The starting design is a 120-residue nanobody (VHH) that rests all three CDR loops against a plasmid stabilization protein from Nostocales.

Target sequence, possibly one domain of the protein: MNLGIDSSNQQLNKNKVVFLDKARIALDALQNDEQAKVMHVINCLEEFPNSSLVKINQLKSIPNYFIARSGIYRIIFEFKPEQITIVDIVNRNRLEMLYSSLA

Starting binder: QVQLVESGGGVVQPGRSLRLSCAASGFTGAVLEVGWYRQAPGKQRELVASILLIIDIINYADSVKGRFTISRDNSKNTMYLQMNSLKPEDTAVYYCAKEALEEDGIGDYWGQGTQVTVSS

Backbone model:
């Protein structure tokens, strides 16, 4: 029967996580405790879309783009079969300062 | 307090052009994306064009690529949709929309819509 499926199939079902340069730079600039919290969320994305531990919203207009939340940070990523690409990691308060509605 | 007001719709002949405008006011949150959507009678609302502001990506529906252009004038807080070479299948109510960060997710803000009718 199929007693050996669970461990080997888990590795085949995980997403490979890659970082764009912008996201790598943003991650490396975080303080150690914040970096660890953000990396915990990113590690959960290896099981996306099957993980329920992380609040994730899909962007409406751009296919396969999502935002995960880690405290005040937003992790923008693209999902392709078996691959997560971290596009950017942004501070919510800085986004509000840069993109708030203008008169 | 956020208001989105579309204008520029109307009735035009095939092959003609229209320019839609979306004026925004009262917005105070971080805007993630802005865009134009349309809904034809009996159909689901569909994306026409959008700008994902935080990574500067512009996306168009395949059916409008090369004919429609989305743009912004930040000094007027206004978004535009230039619609060239209009076809009868472009007939729809056009909505502008913004998506913004909220504490628990992404909030959607929509205008009331403007009718575009392309017919002989």
């Amino acid at each position: 029967m199929n007693l050996g499926i669970d461990s080997s199939n888990q590795q085949l079902n995980k997403n490979k996580v890659v970082f764009l340069d912008k996201a790598r730079i943003a991650l490396d600039a975080l303080q150690n405790d914040e970096q660890a919290k953000v990396m915990h969320v990113i590690n959960c994305l290896e099981e996306f879309p099957n993980s329920s531990l992380v609040k994730i919203n899909q962007l409406k207009s751009i296919p396969n783009y999502f935002i995960a939340r880690s405290g005040i940070y937003r992790i923008i990523f693209e999902f392709k079969p078996e691959q997560i690409t971290i596009v950017d990691i942004v501070n919510r308060n800085r986004l509000e300062m840069l993109y708030s509605s203008l008169a | 307090q956020v208001q989105l007001v579309e204008s520029g719709g109307g009735v035009v002949q095939p092959g003609r052009s229209l320019r839609l405008s979306c004026a925004a006011s009262g917005f105070t949150g971080a805007v993630l994306e802005v865009g134009w959507y349309r809904q034809a009678p009996g159909k689901q609302r569909e994306l026409v064009a959008s700008i994902l502001l935080i990574i500067d990506i512009i996306n168009y529906a395949d059916s409008v690529k090369g004919r429609f252009t989305i743009s912004r004038d930040n000094s007027k807080n206004t978004m535009y949709l230039q619609m060239n070479s209009l076809k009868p299948e472009d007939t729809a109510v056009y909505y502008c929309a913004k998506e913004a960060l909220e504490e628990d997710g992404i909030g959607d803000y929509w205008g009331q819509g403007t009718q575009v009718t392309v017919s002989s």

Numbering runs sequentially along each chain, without an antibody scheme. All complexes here are computer models, and all outcomes are predictions rather than measurements.

In the binder's CDR1, Ala30 lies against the target helix at Leu95 and Glu96, while Glu33 hydrogen-bonds to the target loop at Lys60 and Ser61. CDR2 lays Leu52, Ile54, Ile55 and Ile57 over a hydrophobic target surface formed by Leu59, Ile62, Tyr65, Ile76, Val87 and Tyr99. CDR3 faces basic residues, with Asp104 and Asp108 forming salt bridges to target Arg69 and Lys60, respectively.

Each mutant is built from and compared with the template, the best design so far. Substitutions always refer to the binder.

## Mutant 1

Q: What does Leu101Tyr do in CDR3?

A: Predicted binding is weaker. Leucine rests against target Arg74 and Arg92, whereas the tyrosine mutant cannot be placed reliably. A rigid ring may fit poorly between the arginines.

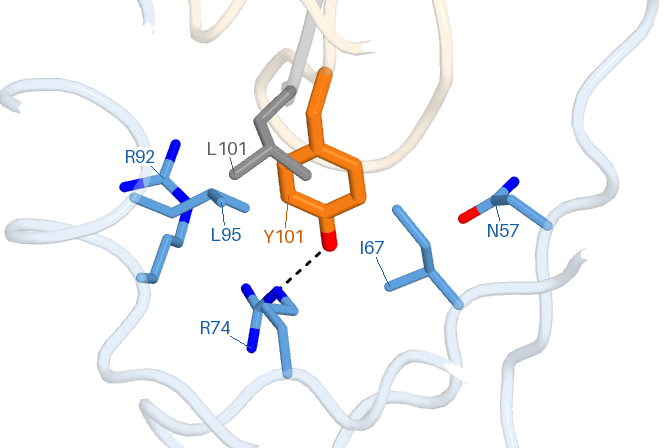
Leu101Tyr near target Arg74 and Arg92, with the old side chain gray, the new one orange and target residues blue. In every panel, a dashed line is a polar contact in that particular model; the text goes by what most predictions agree on, which may be fewer bonds.

## Mutant 2

Q: How does Phe27Tyr in CDR1 fare?

A: It is predicted to be very helpful and gives the new template. Phenylalanine only grazes target Ser100, and tyrosine holds no steady contact, but binder Ala24 and Val34 now meet target Leu102. The hydroxyl may act indirectly, changing how CDR1 settles against the target's tail.

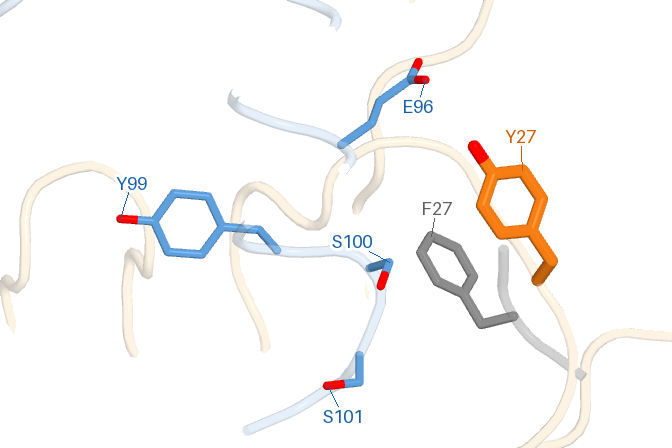
Phe27Tyr with target Glu96, Tyr99, Ser100 and Ser101.

## Mutant 3

Q: What follows from Gly105Gln in CDR3?

A: The mutant is expected to be a much weaker binder. Glycine just brushes target Asn57, and with glutamine no dependable binding geometry emerges. The loop may need glycine's small size or backbone freedom.

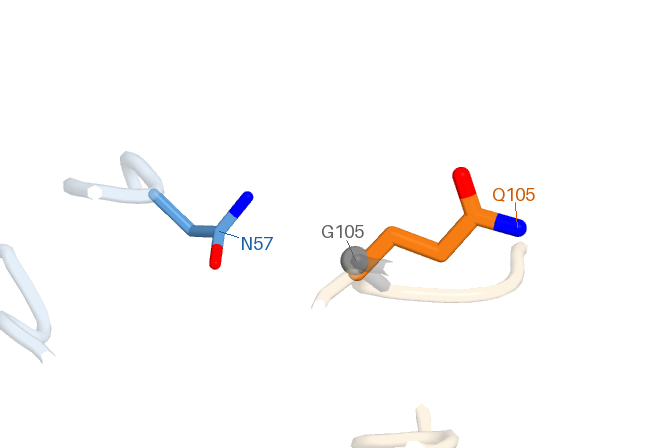
Gly105Gln beside target Asn57.

## Mutant 4

Q: What is the effect of Glu33Ser in CDR1?

A: It is predicted to be harmless but no improvement, so the template stays. Glutamate hydrogen-bonds to the backbone of target Lys60 and Ser61 and to the Ser61 side chain; serine keeps only the side-chain bond. Binder Ser50 gains a bond to the target Ser61 backbone as binder Asn59 loses its own, suggesting that the network rearranges at little net cost.

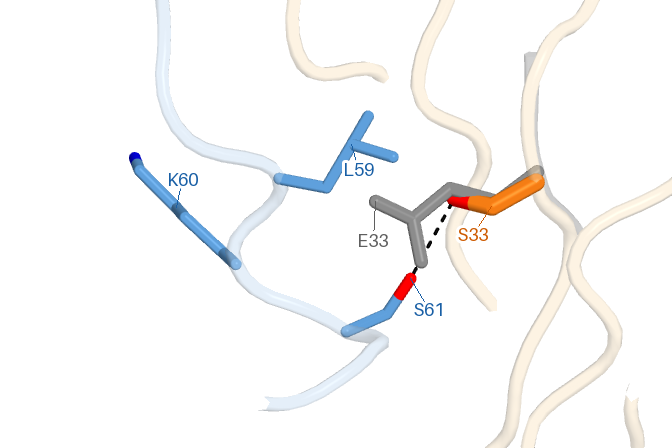
Glu33Ser with target Leu59, Lys60 and Ser61.

## Mutant 5

Q: How does Tyr27Met in CDR1 compare?

A: Predicted binding is far weaker. Methionine reaches target Ser101, but binder Ala24 and Val34 lose the contacts with target Leu102 that arrived with tyrosine. This supports the idea that tyrosine matters by arranging its surroundings.

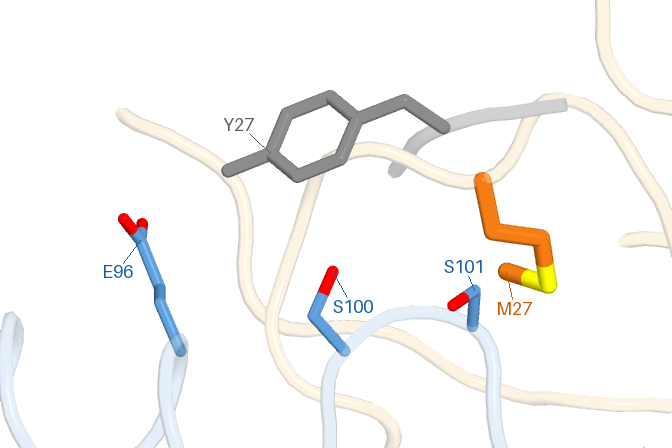
Tyr27Met with target Glu96, Ser100 and Ser101.

## Mutant 6

Q: What happens with Ile54Val in CDR2?

A: The substitution is predicted to be very harmful. Isoleucine nestles against target Ile76 and Tyr99, while the valine mutant has no trustworthy placement. Valine is just one carbon smaller, so this hydrophobic site probably demands a close fit.

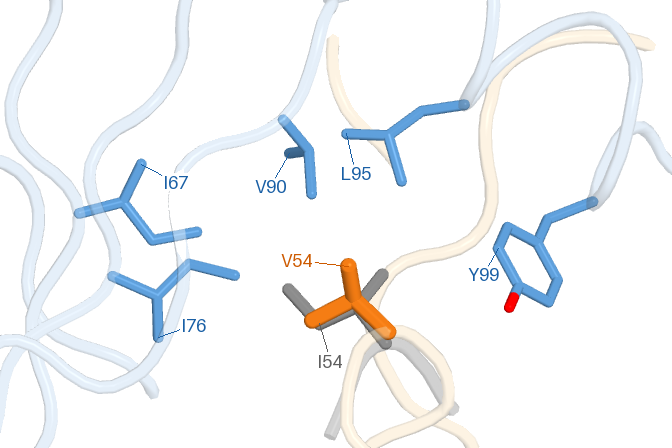
Ile54Val among target Ile67, Ile76, Leu95 and Tyr99.

## Mutant 7

Q: What does Ala30Ser do in CDR1?

A: A much weaker binder is expected. Alanine sits against target Leu95 and Glu96, and the serine mutant's position is uncertain. Burying a hydroxyl against this helix may be costly.

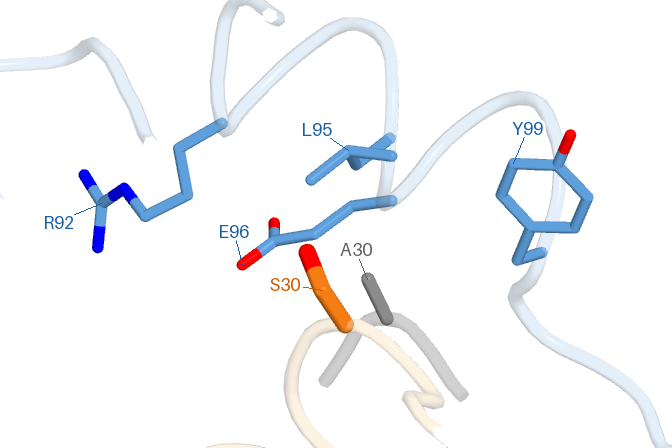
Ala30Ser, laid onto the earlier design's pose, near target Leu95 and Glu96.

## Mutant 8

Q: How does the CDR2 pair Leu52Ile/Ile57Leu fare?

A: Predicted binding is stronger, and both substitutions enter the template. Position 52 keeps target Ile62 but releases target Leu59, which binder Ile54 picks up. Position 57 loosens its contact with target Ile62. Altered branching may let these hydrophobic side chains fit together better, though this mutant cannot assign credit to either change.

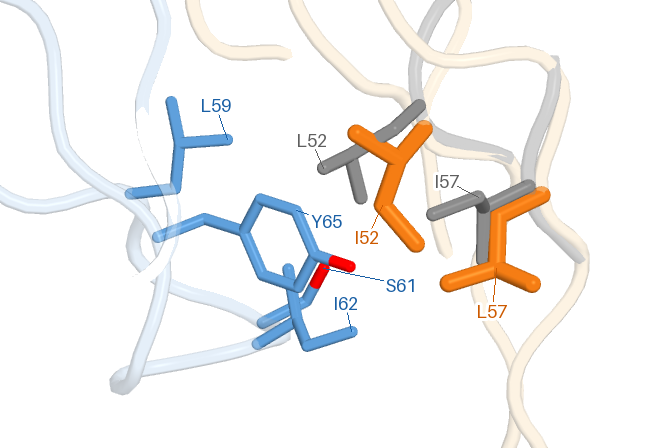
Leu52Ile/Ile57Leu with target Leu59, Ile62 and Tyr65.

## Mutant 9

Q: What comes of Leu101Met in CDR3?

A: It is predicted to be harmful. Methionine keeps leucine's contact with target Arg74 and adds target Ile67, but binder Val34 and Arg72 let go of target Leu102 and Ala103, respectively. Those losses, or the cost of ordering a flexible side chain, may outweigh the added reach.

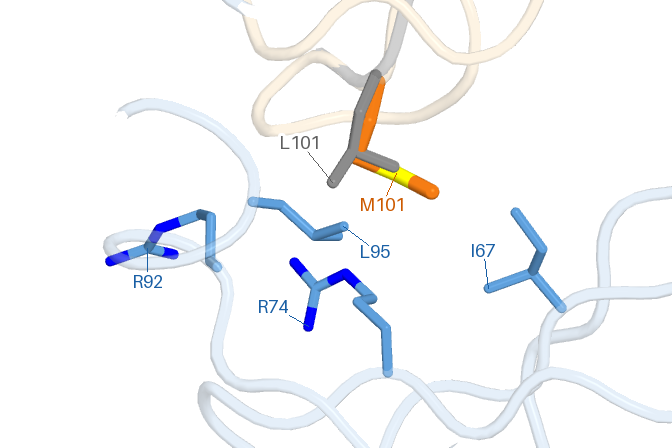
Leu101Met with target Ile67, Arg74 and Arg92.

## Mutant 10

Q: How does Ile54Leu in CDR2 compare?

A: This mutant is expected to be a weaker binder. Leucine retains target Ile76 and Tyr99 but trades target Leu59 and Ile67 for Leu95. Since the two side chains are the same size, shape appears to matter here too.

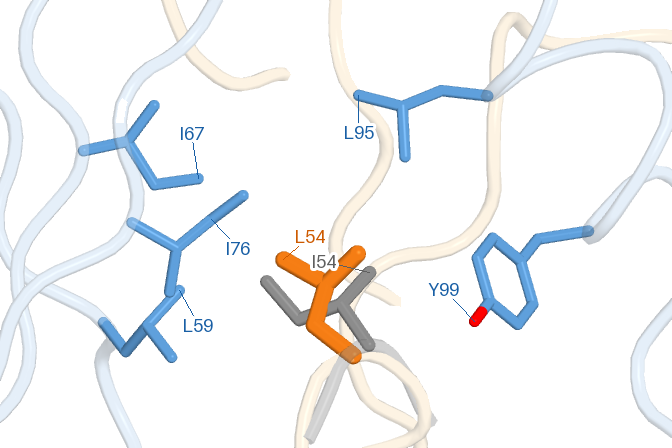
Ile54Leu among target Leu59, Ile67, Ile76, Leu95 and Tyr99.

## Mutant 11

Q: What happens when Ile52Leu restores the starting residue in CDR2?

A: Predicted binding is much weaker. Leucine touches target Leu59 and Tyr65 as well as Ile62, yet binder Ala24 and Val34 lose target Leu102. Isoleucine's branch near the backbone may better support the overall fit. Because binder Leu57 remains, this comparison isolates a preference for isoleucine at position 52.

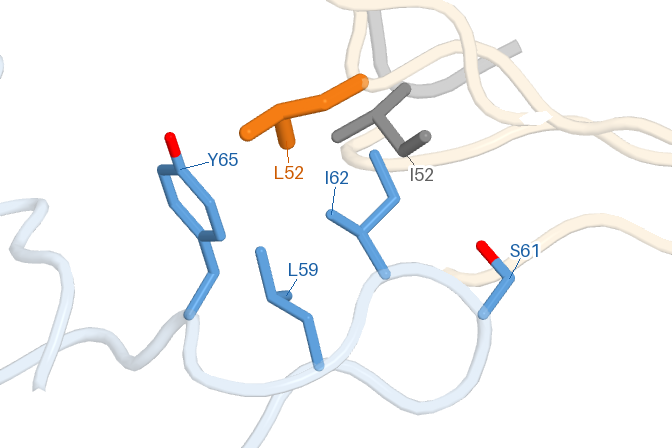
Ile52Leu with target Leu59, Ile62 and Tyr65.

## Mutant 12

Q: What does Leu32Phe/Asp104Glu do across CDR1 and CDR3?

A: The pair is predicted to be very harmful. Phenylalanine keeps target Ile67 and adds target Leu59, and glutamate turns a glancing contact with target Arg69 into a salt bridge. However, binder Val31 loses its backbone hydrogen bond with target Tyr99. The larger side chains may displace CDR1, but neither can be blamed alone.

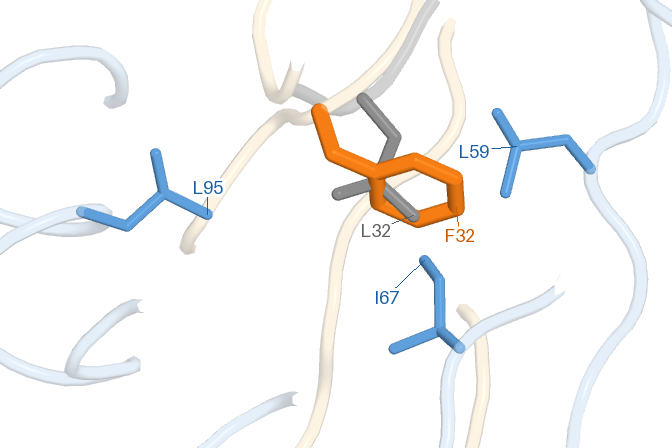
Leu32Phe with target Leu59, Ile67 and Leu95.

## Mutant 13

Q: How does Leu101Ile in CDR3 fare?

A: A weaker binder is expected. Isoleucine adds target Arg92 and Leu95 to the Arg74 contact, while binder Val31 and Arg72 lose target Ser101 and Ala103, respectively. With tyrosine and methionine also disfavored, leucine's particular shape seems to suit this site.

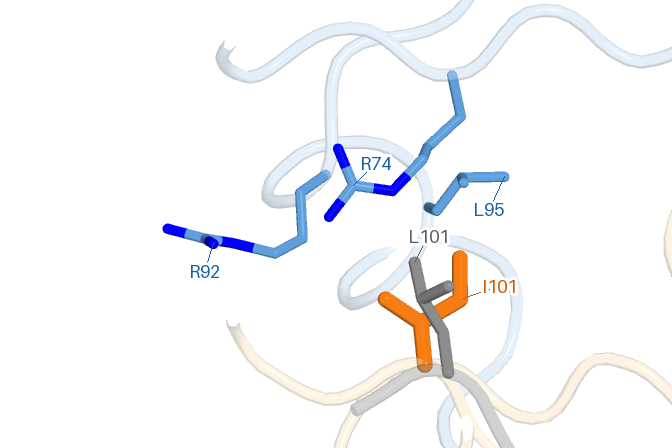
Leu101Ile with target Arg74, Arg92 and Leu95.

## Mutant 14

Q: What is the effect of Ser50Thr in CDR2?

A: Predicted binding is weaker. Threonine preserves the hydrogen bond to target Ser61 and adds packing there, so the contacts do not explain the result. Its extra methyl group may crowd this polar junction.

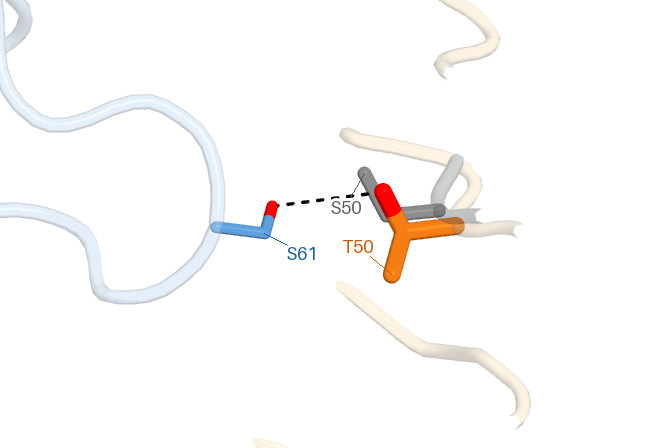
Ser50Thr beside target Ser61.

## Mutant 15

Q: What does Glu33Ser in CDR1 do on the present template?

A: It is predicted to be helpful and is carried forward. Serine again gives up glutamate's bonds to the target backbone while keeping the bond to target Ser61. Binder Ser50 shifts its bond to that residue's backbone, and the backbone of binder Ala30 gains one to target Glu96.

Unlike in mutant 4, binder Asn59 loses no hydrogen bond. The two templates differ only by Leu52Ile/Ile57Leu, suggesting that CDR2 packing affects how well a small residue serves here.

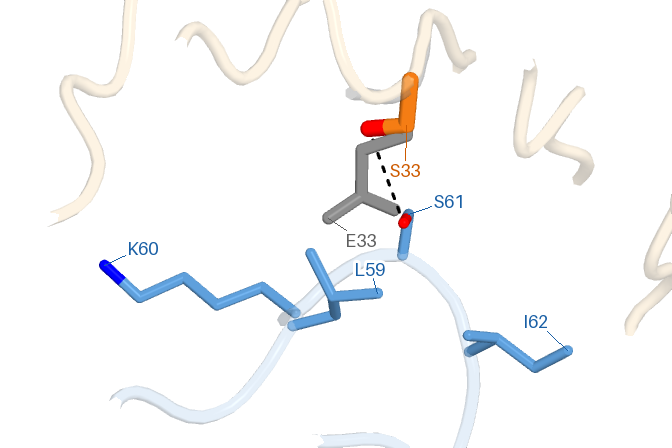
Glu33Ser with target Leu59, Lys60, Ser61 and Ile62.

## Mutant 16

Q: How does the CDR1 pair Tyr27Phe/Ala30Ser compare?

A: It is expected to make a far weaker binder. Phenylalanine meets target Tyr99, and serine keeps target Leu95, but the backbones of binder residues 30 and 31 lose their hydrogen bonds to target Glu96 and Tyr99. Both residues were disfavored separately on earlier templates, so both may contribute.

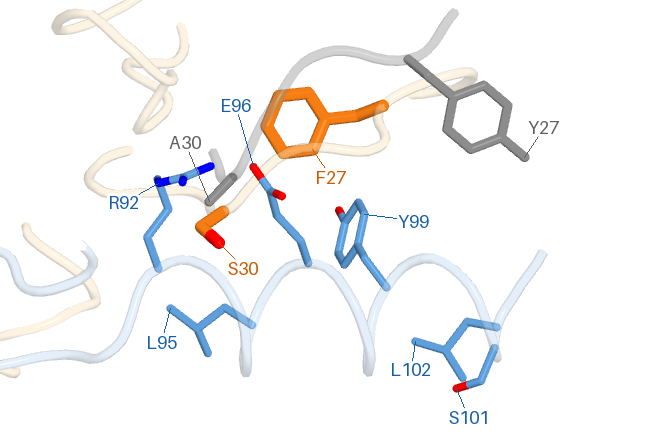
Tyr27Phe/Ala30Ser with target Leu95, Glu96, Tyr99 and Ser101.

## Mutant 17

Q: What follows from Ile55Phe/Glu99Met in CDR2 and CDR3?

A: Predicted binding is much weaker. Phenylalanine retains target Tyr65 and Val87 and adds target Ile76. Methionine cannot replace glutamate's hydrogen bonds to target Ser61 and the Lys60 backbone, and only skims that loop. Losing this polar anchor is a plausible cause, although the bulkier ring may also contribute.

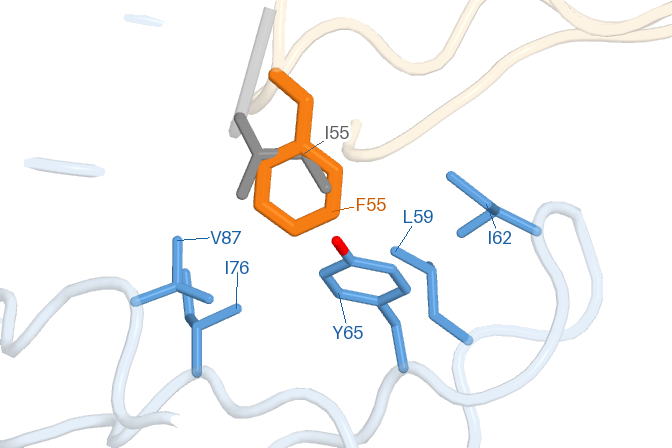
Ile55Phe with target Tyr65, Ile76 and Val87.

## Mutant 18

Q: What does Thr28Leu/Ile106Ser do in CDR1 and CDR3?

A: Together the substitutions are predicted to be very harmful. Threonine scarcely reaches target Glu96, whereas leucine engages target Ser101 and Leu102. Serine drops isoleucine's contact with target Asn57, and binder Ala30 loses target Leu95 and Glu96. Gains at the tail apparently fail to offset losses on the strand and helix, though the two effects cannot be separated.

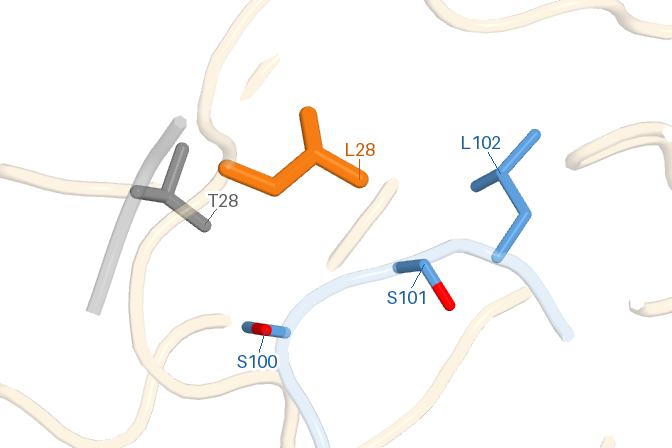
Thr28Leu, with the old binder laid onto the new pose, near target Ser100, Ser101 and Leu102.

## Mutant 19

Q: How does Val31Asp in CDR1 fare?

A: The mutant is expected to be a weaker binder. Aspartate keeps the backbone bond with target Tyr99, adds packing there and hydrogen-bonds to target Ser101, but binder Ala30 loses its bond to target Glu96. Partly shielding a charge from water may cost more than the new contacts return.

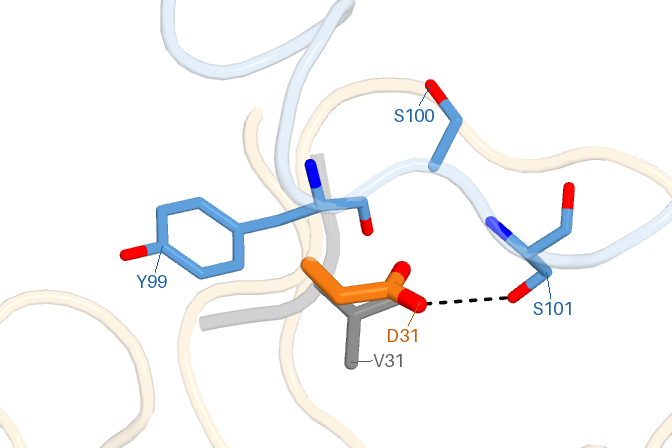
Val31Asp with target Tyr99, Ser100 and Ser101.

## What the target wants

The best design is mutant 15, which carries Phe27Tyr/Glu33Ser/Leu52Ile/Ile57Leu and is predicted to bind far more strongly than the start.

Final binder: QVQLVESGGGVVQPGRSLRLSCAASGYTGAVLSVGWYRQAPGKQRELVASIILIIDLINYADSVKGRFTISRDNSKNTMYLQMNSLKPEDTAVYYCAKEALEEDGIGDYWGQGTQVTVSS

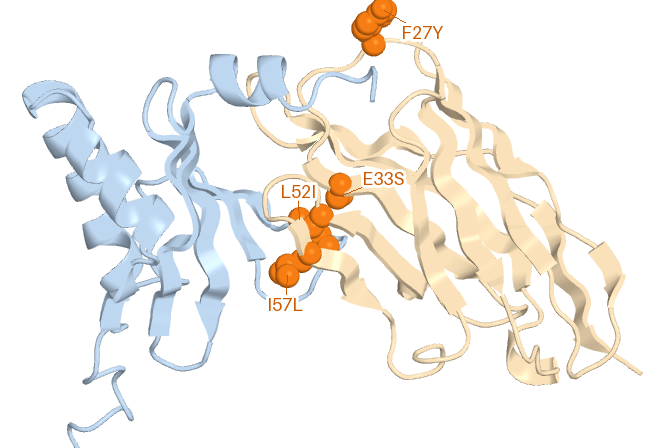
The final complex, with the target pale blue, the binder pale orange and side chains that differ from the start as orange spheres.

The predictions favor precisely shaped aliphatic side chains in CDR2: Ile52 on target Ile62, and Ile54 on target Ile76 and Tyr99. Beside them, binder Ile55 covers target Tyr65 and Val87. Around target Lys60 and Ser61, they favor a polar network built from the binder's small Ser33 and Ser50, together with Asn59 and Glu99.

In CDR1, Tyr27, Ala30 and Val31 are preferred, the latter two bonding through their backbones to target Glu96 and Tyr99. CDR3 does best with Gly105 and with Leu101 against target Arg74 and Arg92, while its acidic Glu103, Asp104 and Asp108 pair with the target's basic residues.

The predictions argue against polar replacements at binder positions 30 and 31, enlargement at 50 and 105, and reshaping at 52, 54 and 101. Extra local contact is a poor guide, especially when it comes with a looser fit elsewhere on the target's helix or tail.